Designing a minibinder against a DUF4440 protein

This site posed a problem of mixed chemistry: an exposed strand edge offered backbone hydrogen bonds, while the surface beside it interleaved greasy side chains with arginines and other polar groups. A binder had to cover the former without stranding the latter away from water. The target was a DUF4440 domain-containing protein from Mariprofundus erugo, and the binder had 89 residues.

Target sequence: MRCFNRLVRLLAASLILASLLNSCGDHDKSDINTILDARDRAVSEHDILAYHELLAPGYQDRGETEAALVIRINKLFEQFDEITMTSDNRIIRLQDENHALCEQNYRLRVRADKSWREMYQREQISLTRTPAGWRISGGL

Starting binder: EKNQILLSRFEVRDDEGTTLVVSKYQNDDGTPVIKMKLLNDDDDDDDDDDEEEIYEFIRENKPLVLFQLLRLDDDDDDDVVVILSFLKS

The structures were computed, and every effect came from comparing predicted interfaces rather than from measurement. The starting design, which met the target mainly through its first strand and its helix, served as the first running best.

1. R9S with V12F was strongly disfavored by the calculation. Binder position 9 only grazed the target before and after, and F12 lay against target M119 as the valine had. Binder F10 lost its contact with that methionine, but these small shifts did not explain so large an effect.

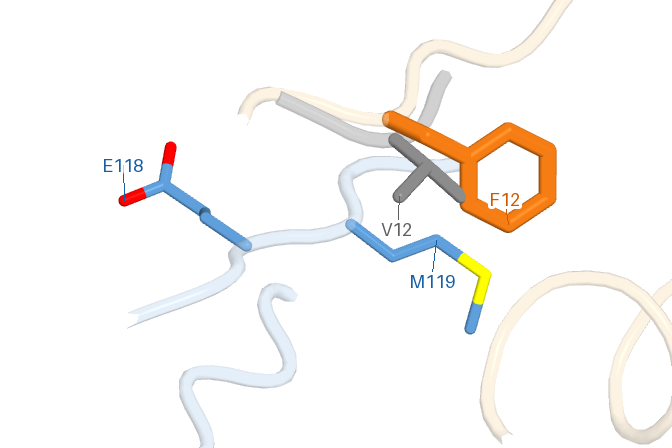
V12F beside target E118 and M119, with the old side chain gray, the new one orange and target residues blue. Only one of the repeated predictions is pictured each time, with dashes for its possible hydrogen bonds; the description keeps to bonds found in a majority of the models.

2. L64H with Q68M was predicted to weaken binding greatly, and no reliable pose emerged. In the binder's helix, L64 had covered target V110 and M119, while Q68 had hydrogen-bonded to target Y106 and Q121. A polar histidine may have suited that greasy patch poorly, though neither replacement was tested alone.

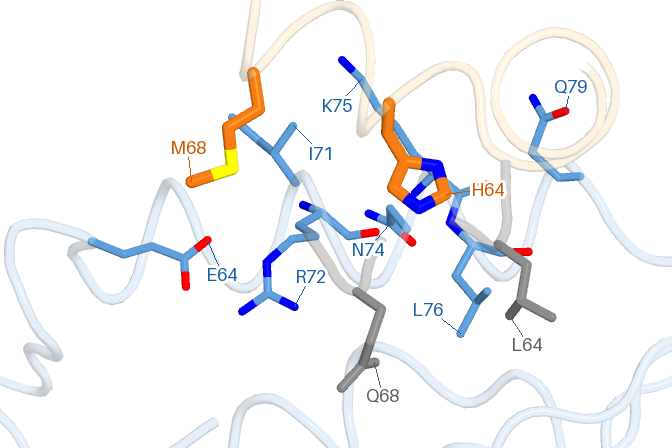
Q68M and L64H, overlaid on the earlier pose, near target R72, L76 and Q79.

3. F10S with F67Y gave a large predicted loss, leaving the binder's placement uncertain. Binder F10 had rested on target M119 and Q121, and F67 on target R72, I73, L76 and L108. Serine removed a nonpolar ring and tyrosine added a hydroxyl to a largely nonpolar contact; either could have been costly.

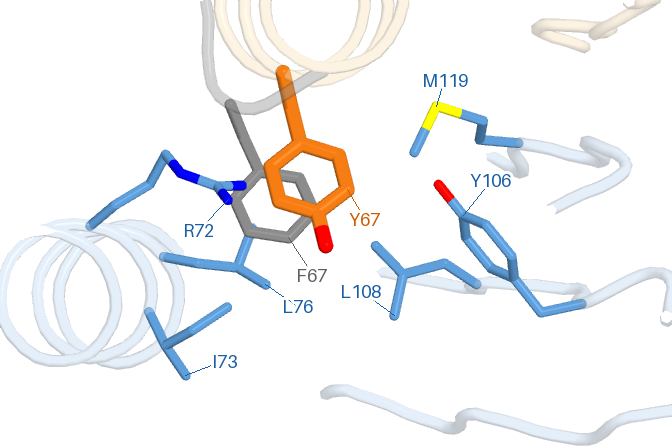
F67Y among target R72, I73, L76, Y106 and L108.

4. With E11L, F67I and L72E, predicted affinity decreased sharply and no dependable complex was modelled. Binder E11 and L72 had bonded through their backbones to target Y120 and R62, respectively, which the new residues could in principle also have done. The shorter, branched I67 may have fitted the phenylalanine's site poorly, but the cause remained unresolved.

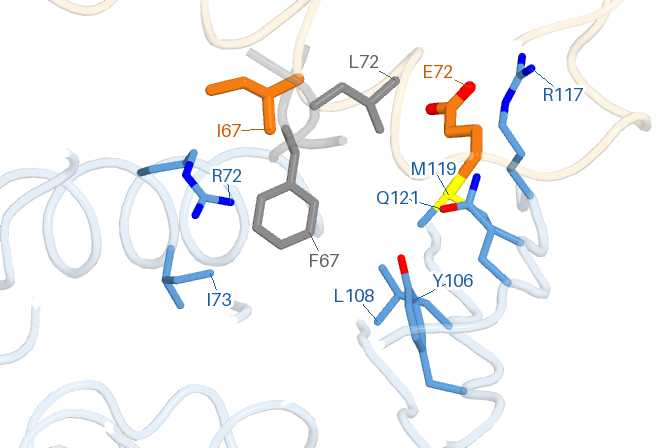
F67I and L72E near target R72, Y106, L108 and M119.

5. S8A with F67L was predicted to destabilize the complex. Alanine lacked the hydroxyl of binder S8, and the hydrogen bond to target Q121 disappeared. Binder L67 still touched target R72 but no longer reached I73, L76 or L108. Both losses plausibly contributed.

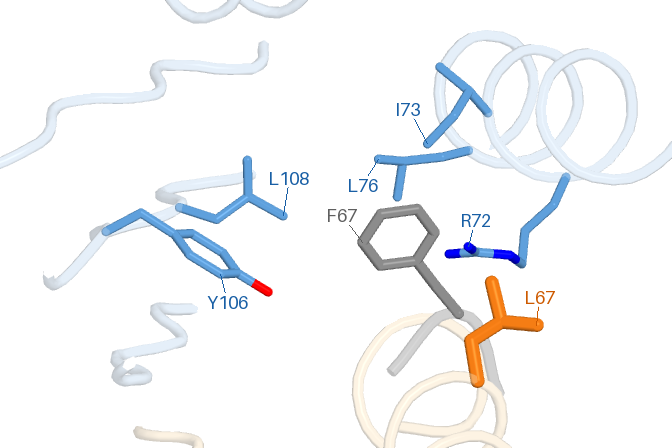
F67L with target R72, I73, L76 and L108.

6. The calculation heavily disfavored F10Y, V12A and L70W, and could not place the binder with confidence. Binder F10 and V12 had both lain against target M119, and L70 against target R72. Trimming the valine may have uncovered the methionine, while tryptophan demanded more room, but their effects could not be separated.

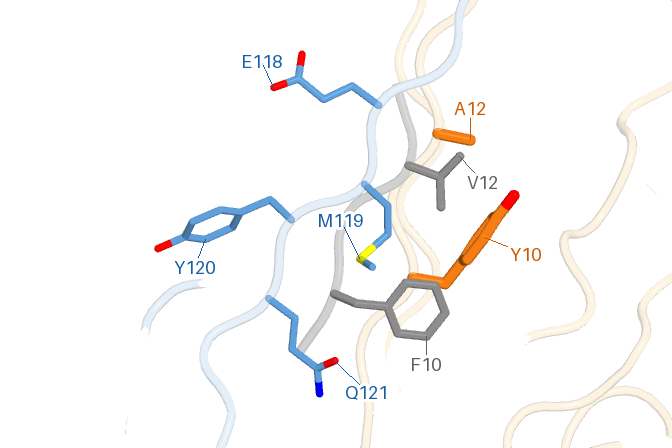
F10Y and V12A, overlaid on the earlier pose, along target E118 to Q121.

7. R9Y with P63S left predicted affinity about the same. Where the arginine had scarcely made contact, binder Y9 lay on target Y120 and hydrogen-bonded to N105. Binder S63 traded the proline's packing on target Q79 and F80 for a hydrogen bond to Q79. Meanwhile binder F67 lost its nonpolar partners, so gains and losses may have cancelled. The running best was unchanged.

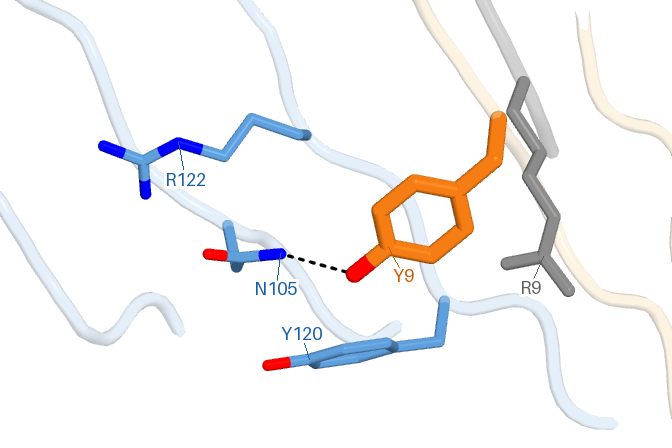
R9Y beside target N105, Y120 and R122.

8. Q68N with D73Q made no appreciable difference to predicted binding and was not kept. The shorter binder N68 still touched target M119 but lost the hydrogen bonds to Y106 and Q121, suggesting that these were dispensable. Binder position 73, in a loop, merely brushed target R62 in both forms.

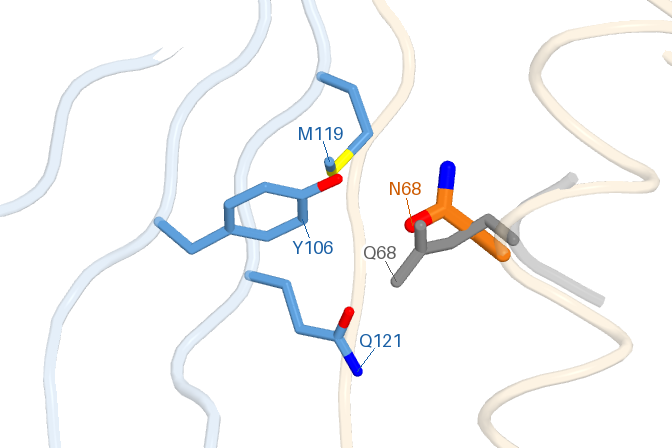
Q68N with target Y106, M119 and Q121.

9. E11S, F67K and Q68G together were predicted to strengthen binding. Binder S11 kept the backbone pairing with target Y120. Binder K67 left target I73 and L76 and lay across Y106, L108 and M119, despite the like charge of nearby target R72; lysine's long hydrocarbon stem can make such contacts. Binder G68 hydrogen-bonded to target Q121 through its backbone, and losing its side chain may have let the helix settle closer. This candidate became the running best, with the credit shared among all three replacements.

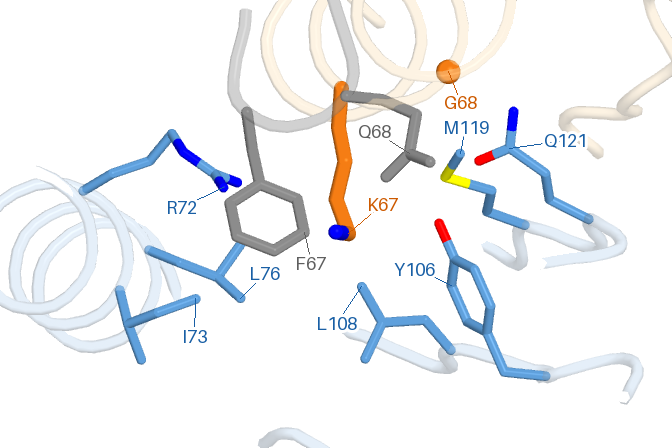
F67K and Q68G with target R72, Y106, L108, M119 and Q121.

10. E60Y, L64F and R71E brought a steep predicted loss and no trustworthy pose. Binder E60 had hardly touched the target, but L64 had nestled among target F80, V110, R117 and M119, where a ring might not fit. Binder R71 had hydrogen-bonded to the backbone of target G139, and glutamate both reversed the charge and lacked arginine's donor groups.

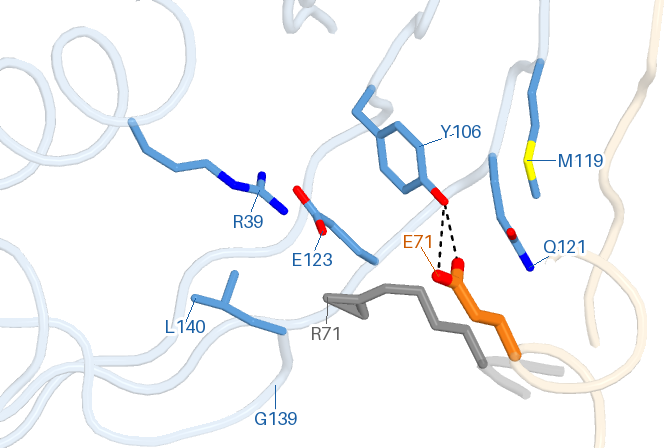
R71E near target Q121, E123, G139 and L140.

11. N61K, R71Y and D75A were predicted to destabilize the complex severely, with no well-defined binding mode. Binder N61 had hydrogen-bonded to target R117, so lysine there risked repulsion. The arginine at binder position 71 was again removed, whereas binder D75 had made no lasting contact.

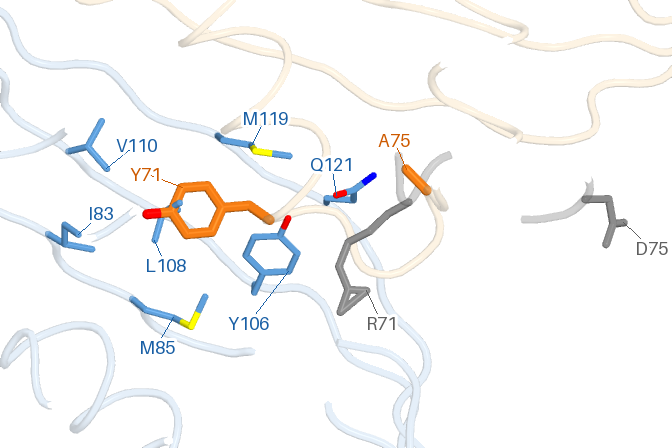
R71Y and D75A, overlaid on the earlier pose, with target Y106, L108, M119 and Q121.

12. With E60A and R71Y, predicted affinity decreased. Binder position 60 lost only a marginal contact with target R117. Binder Y71 packed against target Q121 and E123 and formed hydrogen bonds with target R62 and Q124, but gave up the one to G139. The new contacts apparently did not make up for the arginine. The milder loss also suggested that R71Y was not the whole problem in candidate 11.

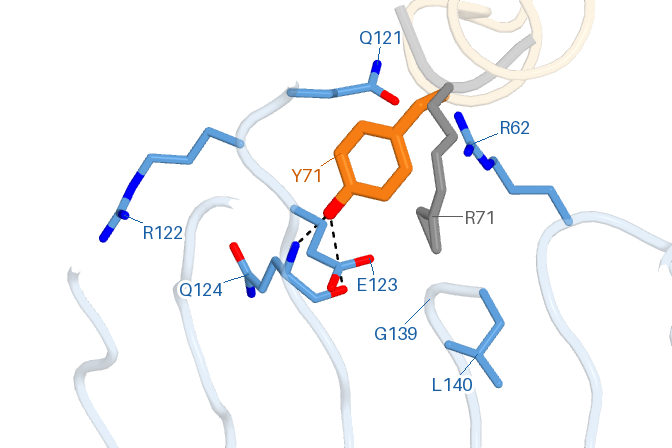
R71Y among target R62, Q121, E123, Q124 and G139.

13. L70Y with D73I was favored by the calculation. Neither binder position had held a steady contact in the running best. Now binder Y70 lay against target R72 and hydrogen-bonded to E64, a combination suited to a flat ring with a hydroxyl tip. The backbones of binder Y70 and I73 also bonded to target R62. Both replacements were carried forward in the new running best.

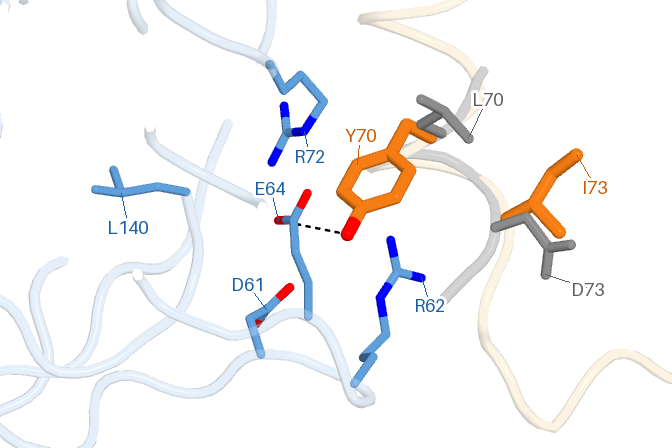
L70Y and D73I with target D61, R62, E64 and R72.

14. D15H with L72T was predicted to weaken binding drastically, and the pose became unreliable. Binder D15, in the loop after the first strand, had paired its backbone with target W116 and formed a salt bridge with R117. Histidine could not supply that negative charge, a plausible cause. Binder L72 had only skimmed target Q121, although threonine could have disturbed the helix.

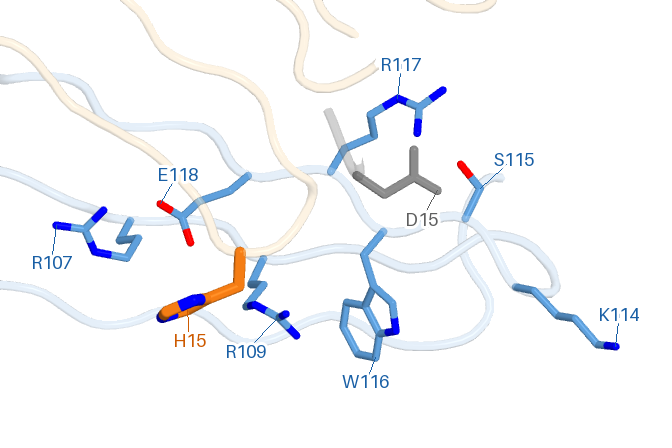
D15H, overlaid on the earlier pose, near target W116, R117 and E118.

15. For K24L with P32K, the predicted loss was large and no convincing pose was found. Neither binder residue, in the second and third strands respectively, had been in steady contact with the target. The interface therefore offered no explanation; an effect on the binder's own fold was possible.

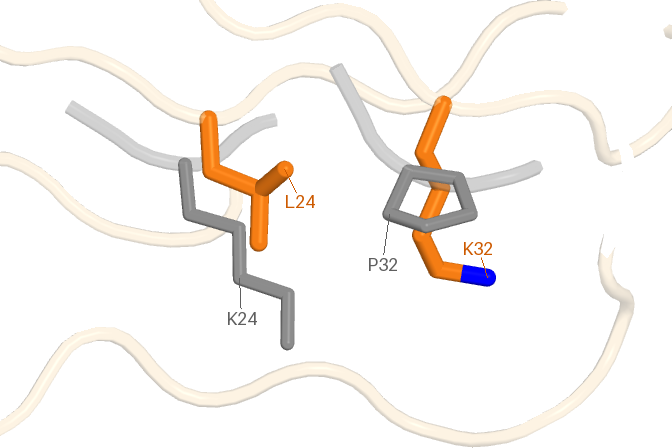
K24L and P32K, overlaid on the earlier pose, with no target residue close enough to draw.

16. K67L, R71K and L84R were roughly neutral in the calculation and were not adopted. Binder L67 kept target M119 but lost the lysine's contacts with Y106 and L108, along with its proximity to the positive R72. Binder K71 preserved the hydrogen bond to target G139 and exchanged a salt bridge with D61 for one with E123. Binder position 84 stayed off the interface. A long cation thus seemed adequate at position 71, and lysine was not indispensable at 67.

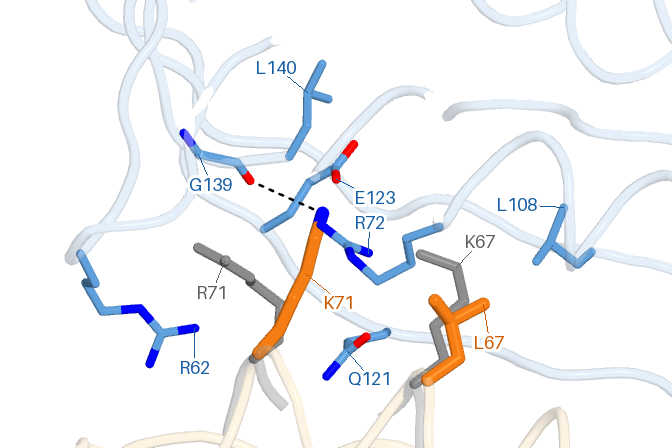
R71K and K67L with target R62, R72, L108, E123 and G139.

17. S11A, V22S and Y70L caused a large decrease in predicted affinity. Binder A11 kept the backbone pairing with target Y120. Binder L70 retained its contacts with target R62 and R72 but lost the hydrogen bond to E64. That fitted a useful role for the tyrosine hydroxyl, although V22S, away from the interface in the second strand, may also have loosened the fold.

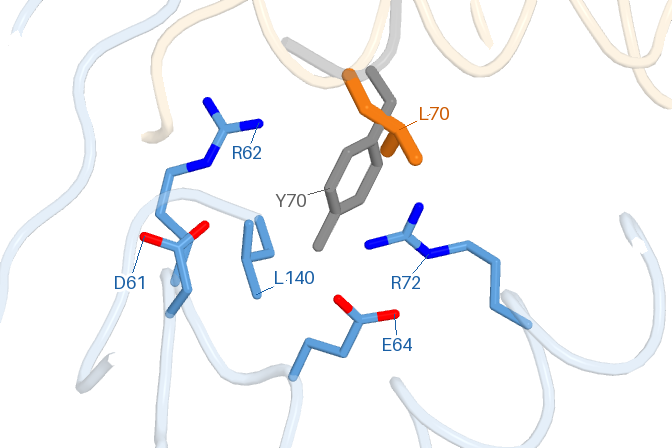
Y70L with target R62, E64 and R72.

The best design overall was candidate 13, carrying E11S, F67K, Q68G, L70Y and D73I. It was favored over the starting design, and its interface was predicted with confidence.

Final binder: EKNQILLSRFSVRDDEGTTLVVSKYQNDDGTPVIKMKLLNDDDDDDDDDDEEEIYEFIRENKPLVLKGLYRLIDDDDDDVVVILSFLKS

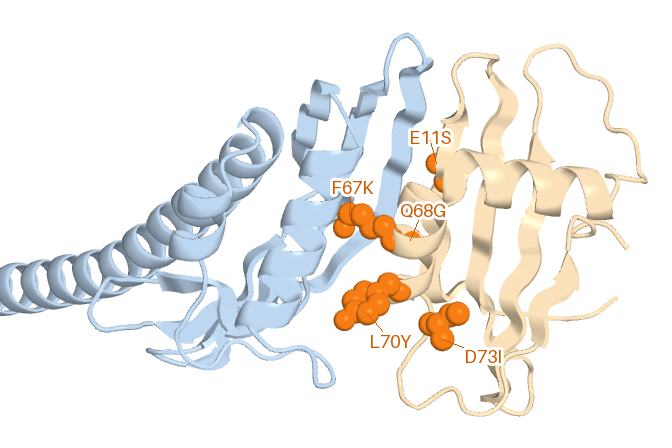
The final complex, with the target pale blue, the binder pale orange and the side chains that differ from the start as orange spheres.

The predictions favored a binder that paired its backbone with the target's edge strand, joining binder positions 11, 13 and 15 to target Y120, E118 and W116. Nonpolar binder V12 and L64 covered target M119, with F10 on target Q121 and P63 on target Q79 and F80. Target R117 was met by an acid at binder position 15 and a neutral amide at 61.

Further along the binder's helix, the favored combination placed lysine at 67 across target Y106, L108 and M119, glycine at 68, and tyrosine at 70 between target E64 and R72. Position 71 appeared to need a long, positive hydrogen-bond donor, arginine or lysine, reaching the backbone of target G139. Binder backbone at 70 and 73 held target R62.

The calculations argued against histidine or phenylalanine at binder position 64, glutamate or tyrosine at 71, losing the acid at 15, placing a cation at 61, and assuming that residues outside the interface were free to change. Because every candidate combined replacements, each of these preferences remained an inference.